Side-chain choices in a minibinder for 4-hydroxybenzoyl-CoA thioesterase

The target is 4-hydroxybenzoyl-CoA thioesterase from Alphaproteobacteria.

Target sequence: MSIFTRDQSVTFGDCDPAGIVYYPNYYRWMDGTFHEYLRAVSSGHSGVCAQLGARGLGLMESKLAFRSPAVDGTVLRYAIEGITWANKSFDITYTAHDGDRLVLEGMERRGIFIEKDGRLRAGETAPLRALLGL

Starting minibinder sequence: GFLERDGRVGSAEALQDYADDVMREIDLPIVLTIKVDRKKNEAALTFVPNADDADDEDFEPVELPGYDAAAVTTEKDGVTTVRARIRRRR

Structure prediction before any mutation:
């Protein structure tokens, strides 16, 4: 069962001349899904960062496997399927569907970046995990 | 396939979109690696914040409004790899 879902409407401007979604938009929508999740279950990115003393819950890696295309007029159901926690990073797994049709499978690896002496360092993830009730 | 757009992988336009998305959260220098495997229809982006200029020899400047950027593209066995170093212009 998914942790979180949201719908993303695909518009004409999201598509390339071949009529399918310009692929960087899929990444932007995956990132947006994480931020909507933080708003739904907590205080959003800024509030979470303030509570943790972090500059950001920043990306370390973002991966998509494309299974079928989306077009103008598609409503994509983005889902966070799970979060895997390591000491200094966490992996978020995603799917996006047009109805029952799988469009993509995705993964983000993120860290909790804390500024110290002008440099960003990845902090321990346990406080974030606790904050999200996971 | 979904990843086949003439001149778009690693283009200045694509790099701009990725930089804008990443730097919304973290405003520090990054090295971005885009790896597109056309046989598997997969794309991966890897980000290294606080990156110093570890591999400078092959990087070429890219005009990217709002950023100082340089990139190098390699192609091997159906895999296109773009490595870009990007920082916000102050």
């Amino acid at each position: 069962m998914s942790i979180f879902t949201r719908d993303q409407s695909v518009t004409f401007g999201d598509c390339d001349p071949a009529g399918i979604v310009y692929y960087p938009n899929y990444y932007r929508w995956m990132d947006g899904t994480f931020h909507e999740y933080l708003r739904a279950v907590s205080s959003g990115h800024s509030g979470v960062c303030a509570q943790l003393g972090a500059r950001g819950l920043g990306l370390m890696e973002s991966k998509l496997a494309f299974r079928s295309p989306a077009v103008d007029g598609t409503v994509l159901r983005y889902a966070i399927e799970g979060i895997t926690w390591a000491n200094k990073s966490f992996d978020i797994t995603y799917t996006a569907h047009d109805g029952d049709r799988l469009v993509l499978e995705g993964m983000e690896r993120r860290g909790i970046f804390i500024e110290k002496d002008g440099r960003l360092r990845a902090g321990e993830t346990a406080p974030l995990r606790a904050l999200l009730g996971l | 396939g979904f990843l086949e757009r003439d001149g778009r992988v690693g283009s200045a336009e694509a790099l701009q979109d990725y930089a804008d998305d990443v730097m919304r959260e973290i405003d520090l220098p990054i090295v971005l690696t885009i790896k597109v495997d056309r046989k598997k229809n997969e794309a991966a982006l890897t980000f290294v914040p606080n990156a110093d200029d570890a591999d400078d020899e092959d990087f070429e400047p890219v005009e990217l409004p709002g950023y100082d950027a340089a990139a190098v593209t390699t192609e091997k066995d159906g895999v296109t790899t773009v490595r870009a170093r990007i920082r916000r212009r102050r």

All structures and binding changes here are computational predictions, not measurements.

Does R8->K, in a binder loop, bring about stronger predicted binding than that of the starting design?

Result: No, predicted binding roughly matches the start, which remains the best design so far. The arginine rests against target Y22, while lysine keeps the positive charge but finds no lasting partner. This contact appears dispensable.

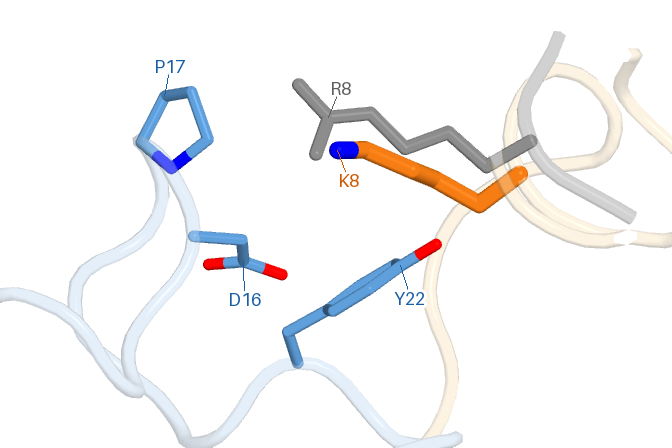
Binder R8->K near target D16, P17 and Y22, with the old side chain in gray, the new one in orange and target residues in blue. The close-ups each come from a single predicted structure, whose polar contacts are dashed; the discussion ignores those that don't recur across predictions.

Briefly, what does E25->D, in the binder's first helix, do to modelled binding?

Result: It has no appreciable predicted effect, so E25 stays. Glutamate forms a hydrogen bond to target H35 and a salt bridge with target R110, but sits near the negative charge of target D31. The shorter aspartate only grazes the target. Lost attraction and relieved repulsion may roughly cancel.

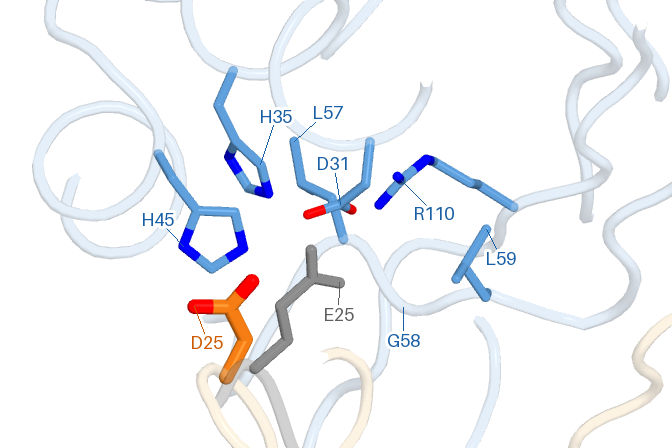
Binder E25->D, with target residues including D31, H35 and R110.

If we introduce V36->W in the first strand, should we expect the binder to improve?

Result: No, expect no meaningful change, and V36 stays. Valine just brushes target Y23, and tryptophan, for all its bulk, makes no consistent contact. Elsewhere, binder E13 meets target Y22 without evident benefit.

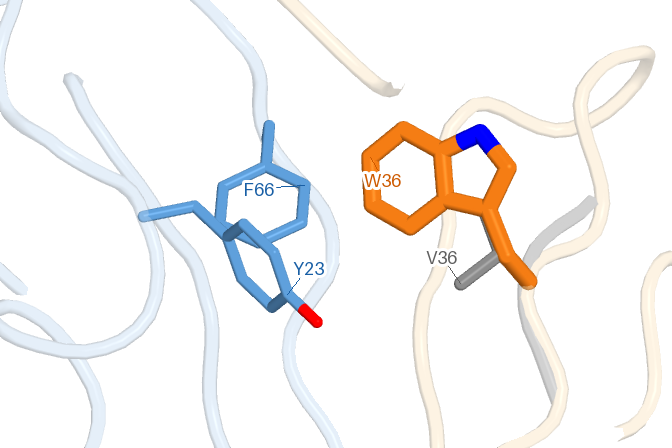
Binder V36->W, with target Y23 and F66.

Does the binder loop mutant L3->W lose predicted affinity for the target?

Result: No, predicted affinity is preserved, but without a gain the mutation is set aside. Both side chains lie against target Y23 and F66, so this aromatic patch seems to accept either hydrophobic shape. Binder F2 loses touch with target R67 and S68, and binder D21 with target R28, at no apparent net cost.

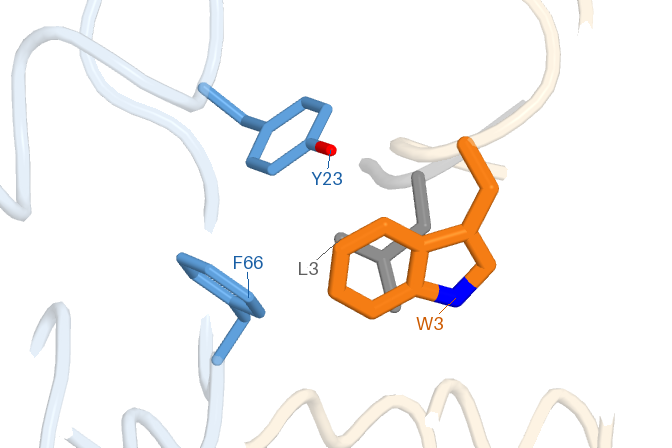
Binder L3->W, with target Y23 and F66.

Is the binder predicted to bind better with D21->L in its first helix?

Result: Yes, it is predicted to bind better, and this mutant becomes the best design so far. Aspartate leans on target R28, whereas leucine meets target D31 and L59. The likely advantage is that a negative charge near target D31 gives way to a nonpolar side chain that packs well. Binder R5 and L45 also gain packing against target A18 and S62, respectively.

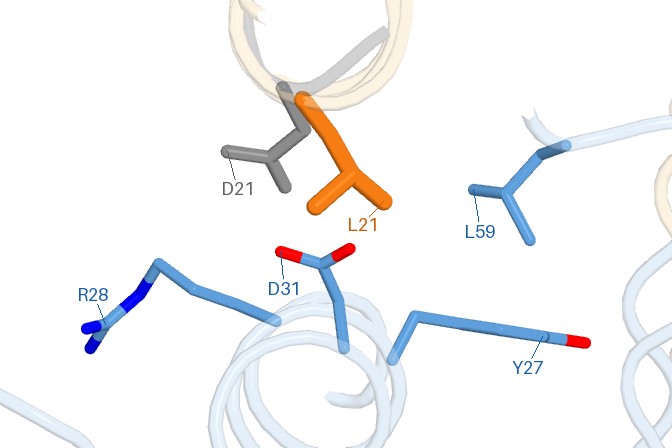
Binder D21->L, with target Y27, R28, D31 and L59.

Judge the binder loop mutant D6->Q: does computed binding drop?

Result: No, computed binding holds steady, and D6 stays. Aspartate has no stable partner, while glutamine makes hydrogen bonds to target D16 and the backbone of target Y23. Polar groups must give up bonds to water to pair with each other, which may explain the lack of gain.

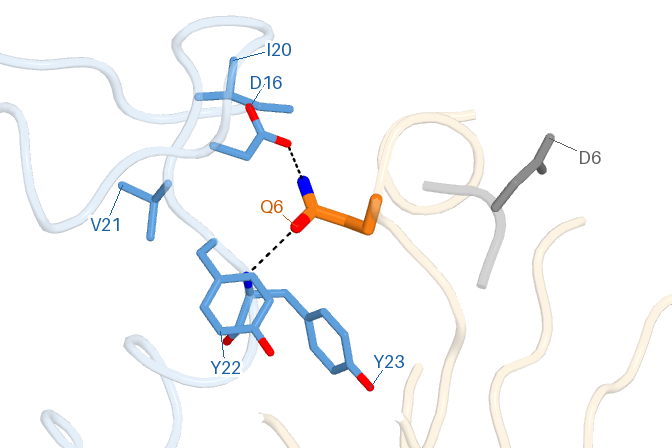
Binder D6->Q near target D16, Y22 and Y23, with the old binder overlaid on the new pose.

Does L21->H, in the binder's first helix, bring about stronger predicted binding than that of the best design so far?

Result: No, predicted binding weakens, so L21 is kept. Histidine touches target D31 and L59 just as leucine does, although binder I26 loses contact with target G56. With the same partners at position 21, the difference plausibly lies in chemistry: a flat, polar ring may suit this spot less than an aliphatic chain.

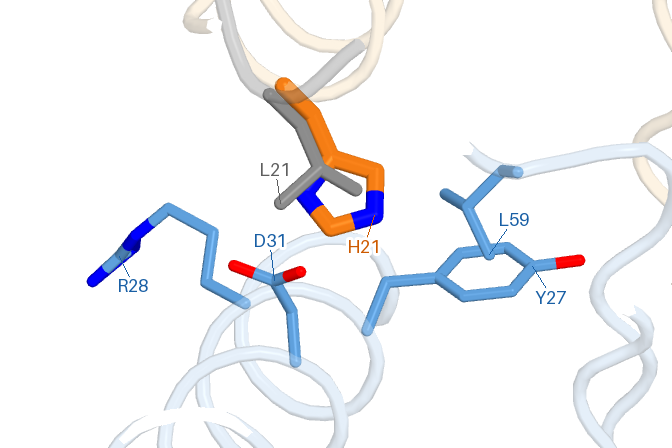
Binder L21->H, with target Y27, R28, D31 and L59.

Briefly, how does L45->A, in the binder's second strand, affect modelled binding?

Result: Modelled binding is essentially unaffected, and L45 stays. Alanine gives up leucine's packing against target Y27 and S62 but keeps the backbone hydrogen bond with S62. Strand pairing may matter more here than the side chain. Other shifts complicate that reading: binder D6 and D17 gain contact with target Y22, while binder Y18 loses its hydrogen bond to target Y23 and its packing against target P24.

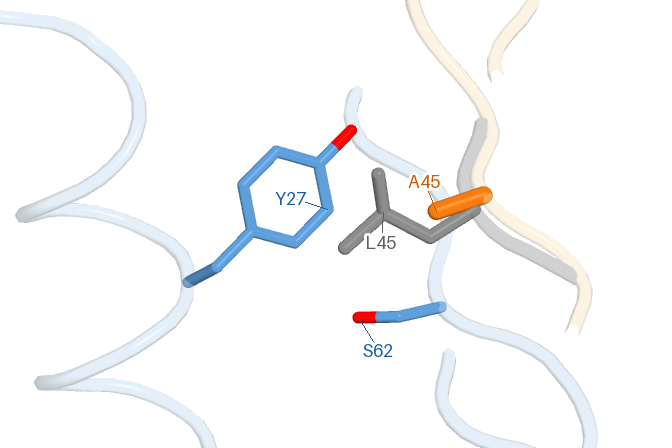
Binder L45->A, with target Y27 and S62.

If we introduce the loop mutation F2->Y, should we expect the binder to improve?

Result: No, expect much the same binding, so F2 stays. Either ring lies along target F66, R67, S68 and P69, and tyrosine's added hydroxyl finds no hydrogen bond to the target.

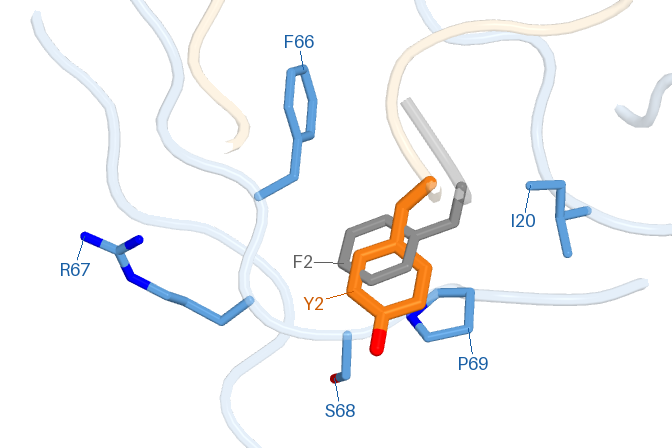
Binder F2->Y, with target I20 and F66 through P69.

Does the F47->V mutant, altered in the binder's second strand, lose predicted affinity?

Result: No, it makes a large gain in predicted affinity and becomes the best design so far. Phenylalanine spreads over target L59, M60 and E61. Valine packs against L59 alone and preserves the backbone hydrogen bond with M60.

Elsewhere, hydrogen bonds appear from binder D17 to target Y22 and from the backbone of binder A44 to target Y27. Binder V36 settles against target Y23, while binder L21, I26 and A44 each shed some packing. Valine's beta-branched side chain favors strands, and its smaller size may let the binder seat itself better.

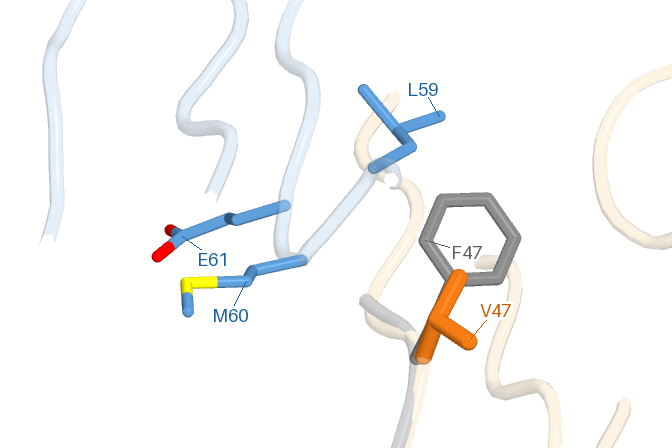
Binder F47->V, with target L59, M60 and E61.

With V47 in place, is the binder predicted to bind better with the loop mutation D6->Q?

Result: No, the prediction is about the same, and D6 again stays. Where aspartate has no regular contact, glutamine touches target D16 and Y22 and forms hydrogen bonds to D16 and the backbone of target V21 and Y23. However, binder D17 loses its hydrogen bond to target Y22, which may offset part of the benefit.

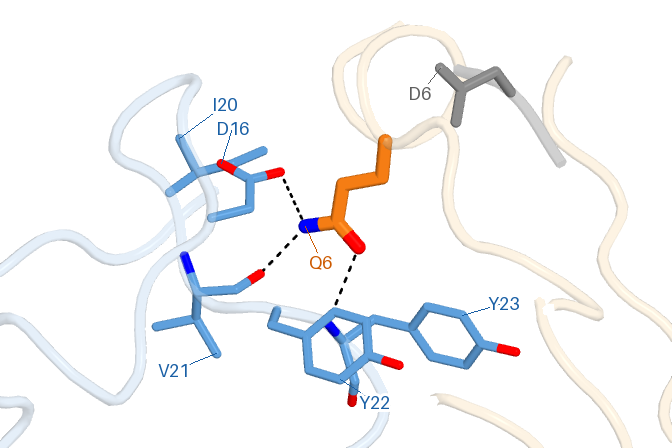
Binder D6->Q near target D16, V21, Y22 and Y23, with the old binder overlaid on the new pose.

Judge the binder loop mutant F2->S: does computed binding fall?

Result: No, computed binding stays level, and the mutation is not carried forward. Serine gives up the ring's packing along target F66 through P69 and only skims target I20 and P69. Since phenylalanine, tyrosine and serine fare alike, this position probably contributes little.

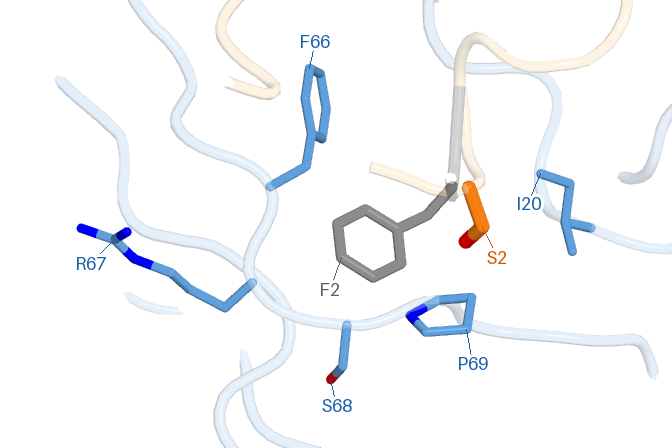
Binder F2->S, with target I20 and F66 through P69.

Does D52->A, in a binder loop, bring about stronger predicted binding than that of the best design so far?

Result: No, predicted binding is comparable, and D52 stays. Neither residue keeps contact with the target, so removing the charge has little apparent bearing on the interface.

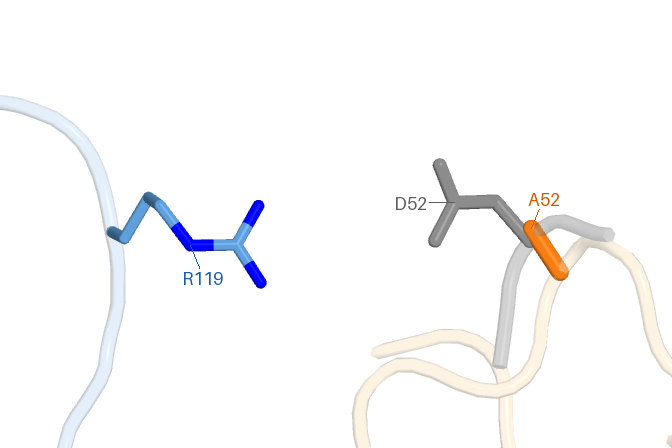
Binder D52->A, with target R119.

In brief, what does L28->F, in a binder loop, do to modelled binding?

Result: It improves modelled binding, and this mutant is now the best design so far. Leucine reaches only target L120, whereas phenylalanine extends across target G118, R119 and L120. The broad ring probably covers more of this surface, where the backbone and arginine's carbon chain can also serve as packing partners.

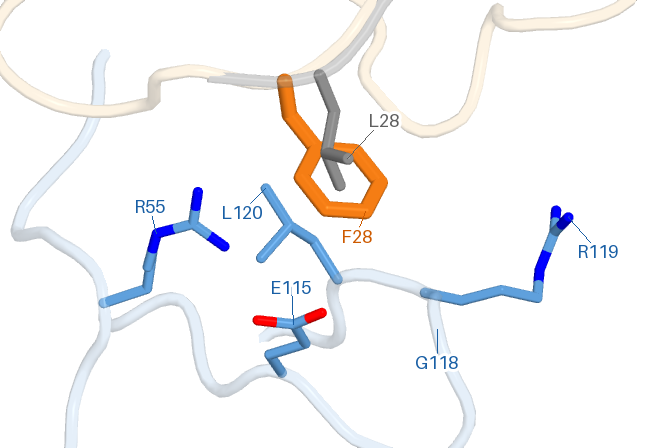
Binder L28->F, with target residues including G118, R119 and L120.

If we introduce E42->M in the second strand, should we expect the binder to improve?

Result: No, expect a steep decline, so E42 is kept. Both side chains touch target A65, so the local contacts do not explain the loss. Farther away, binder I26 leaves target F113 and L120, binder F28 trades target G118 for F113, and binder D27 gains a salt bridge with target R55. That loop rearrangement may be costly, but its link to the mutation is unclear.

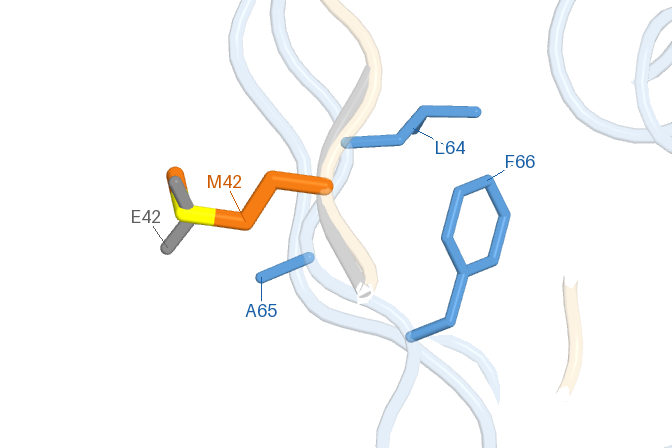
Binder E42->M, with target L64, A65 and F66.

Does the L21->M mutant, altered in the binder's first helix, lose predicted affinity?

Result: No, predicted affinity is maintained, and L21 stays. Leucine now rests against target Y27 and D31, and methionine does likewise. Together with the poorer showing of aspartate and histidine, this suggests that a nonpolar side chain matters more here than its exact shape.

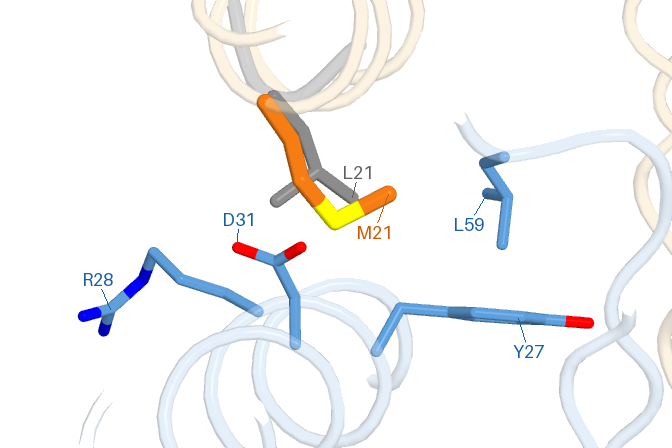
Binder L21->M, with target Y27, R28, D31 and L59.

Is the binder predicted to bind better with Y18->H in its first helix?

Result: Yes, predicted binding improves, and the mutation is kept. Histidine retains tyrosine's hydrogen bond to target Y23 and its packing against target Y23, P24 and Y27. Binder L21 gains contact with target R28, while binder E25 loses contact with target H45. The smaller ring may fit more comfortably, though the contacts alone do not establish why it helps.

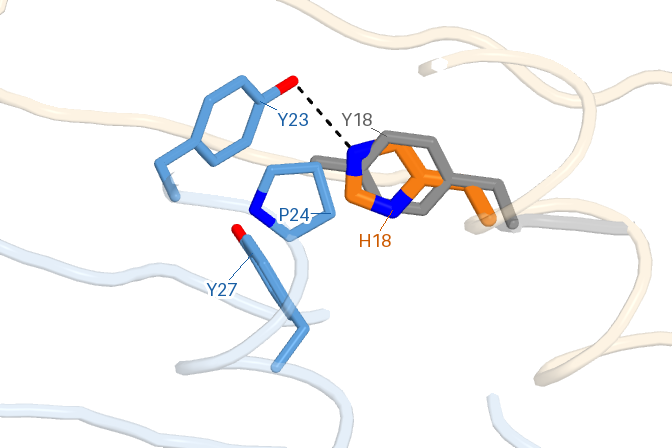
Binder Y18->H, with target Y23, P24 and Y27.

The best design overall carries Y18->H, D21->L, L28->F and F47->V. It is predicted to bind far better than the start, and its interface is modelled with confidence.

Final sequence: GFLERDGRVGSAEALQDHADLVMREIDFPIVLTIKVDRKKNEAALTVVPNADDADDEDFEPVELPGYDAAAVTTEKDGVTTVRARIRRRR

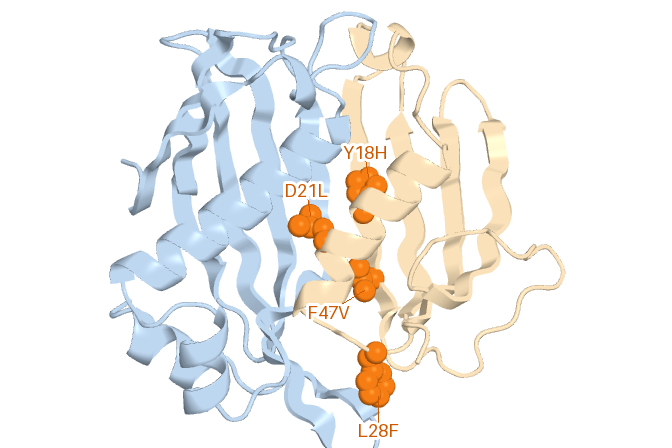
The whole final complex, with the target in pale blue, the binder in pale orange and side chains that differ from the start as orange spheres.

The predictions favor a binder whose strand pairs with the target's backbone, joining binder N41, A43, L45 and V47 to target F66, L64, S62 and M60, respectively. At binder position 47, compact valine is strongly preferred to phenylalanine. In the binder's helix, the predictions favor histidine over tyrosine at 18, against target Y23, P24 and Y27, and nonpolar leucine or methionine at 21, beside target Y27 and D31. In the following loop they favor phenylalanine at 28, over target R119 and L120, with binder I26 against target F113 and L120.

The binder choices to avoid, according to the predictions, are aspartate or histidine at 21, bulky phenylalanine at 47 and methionine in place of glutamate at 42. Little is expected from larger side chains at binder positions 2, 3 and 36, or from extra hydrogen bonds at position 6.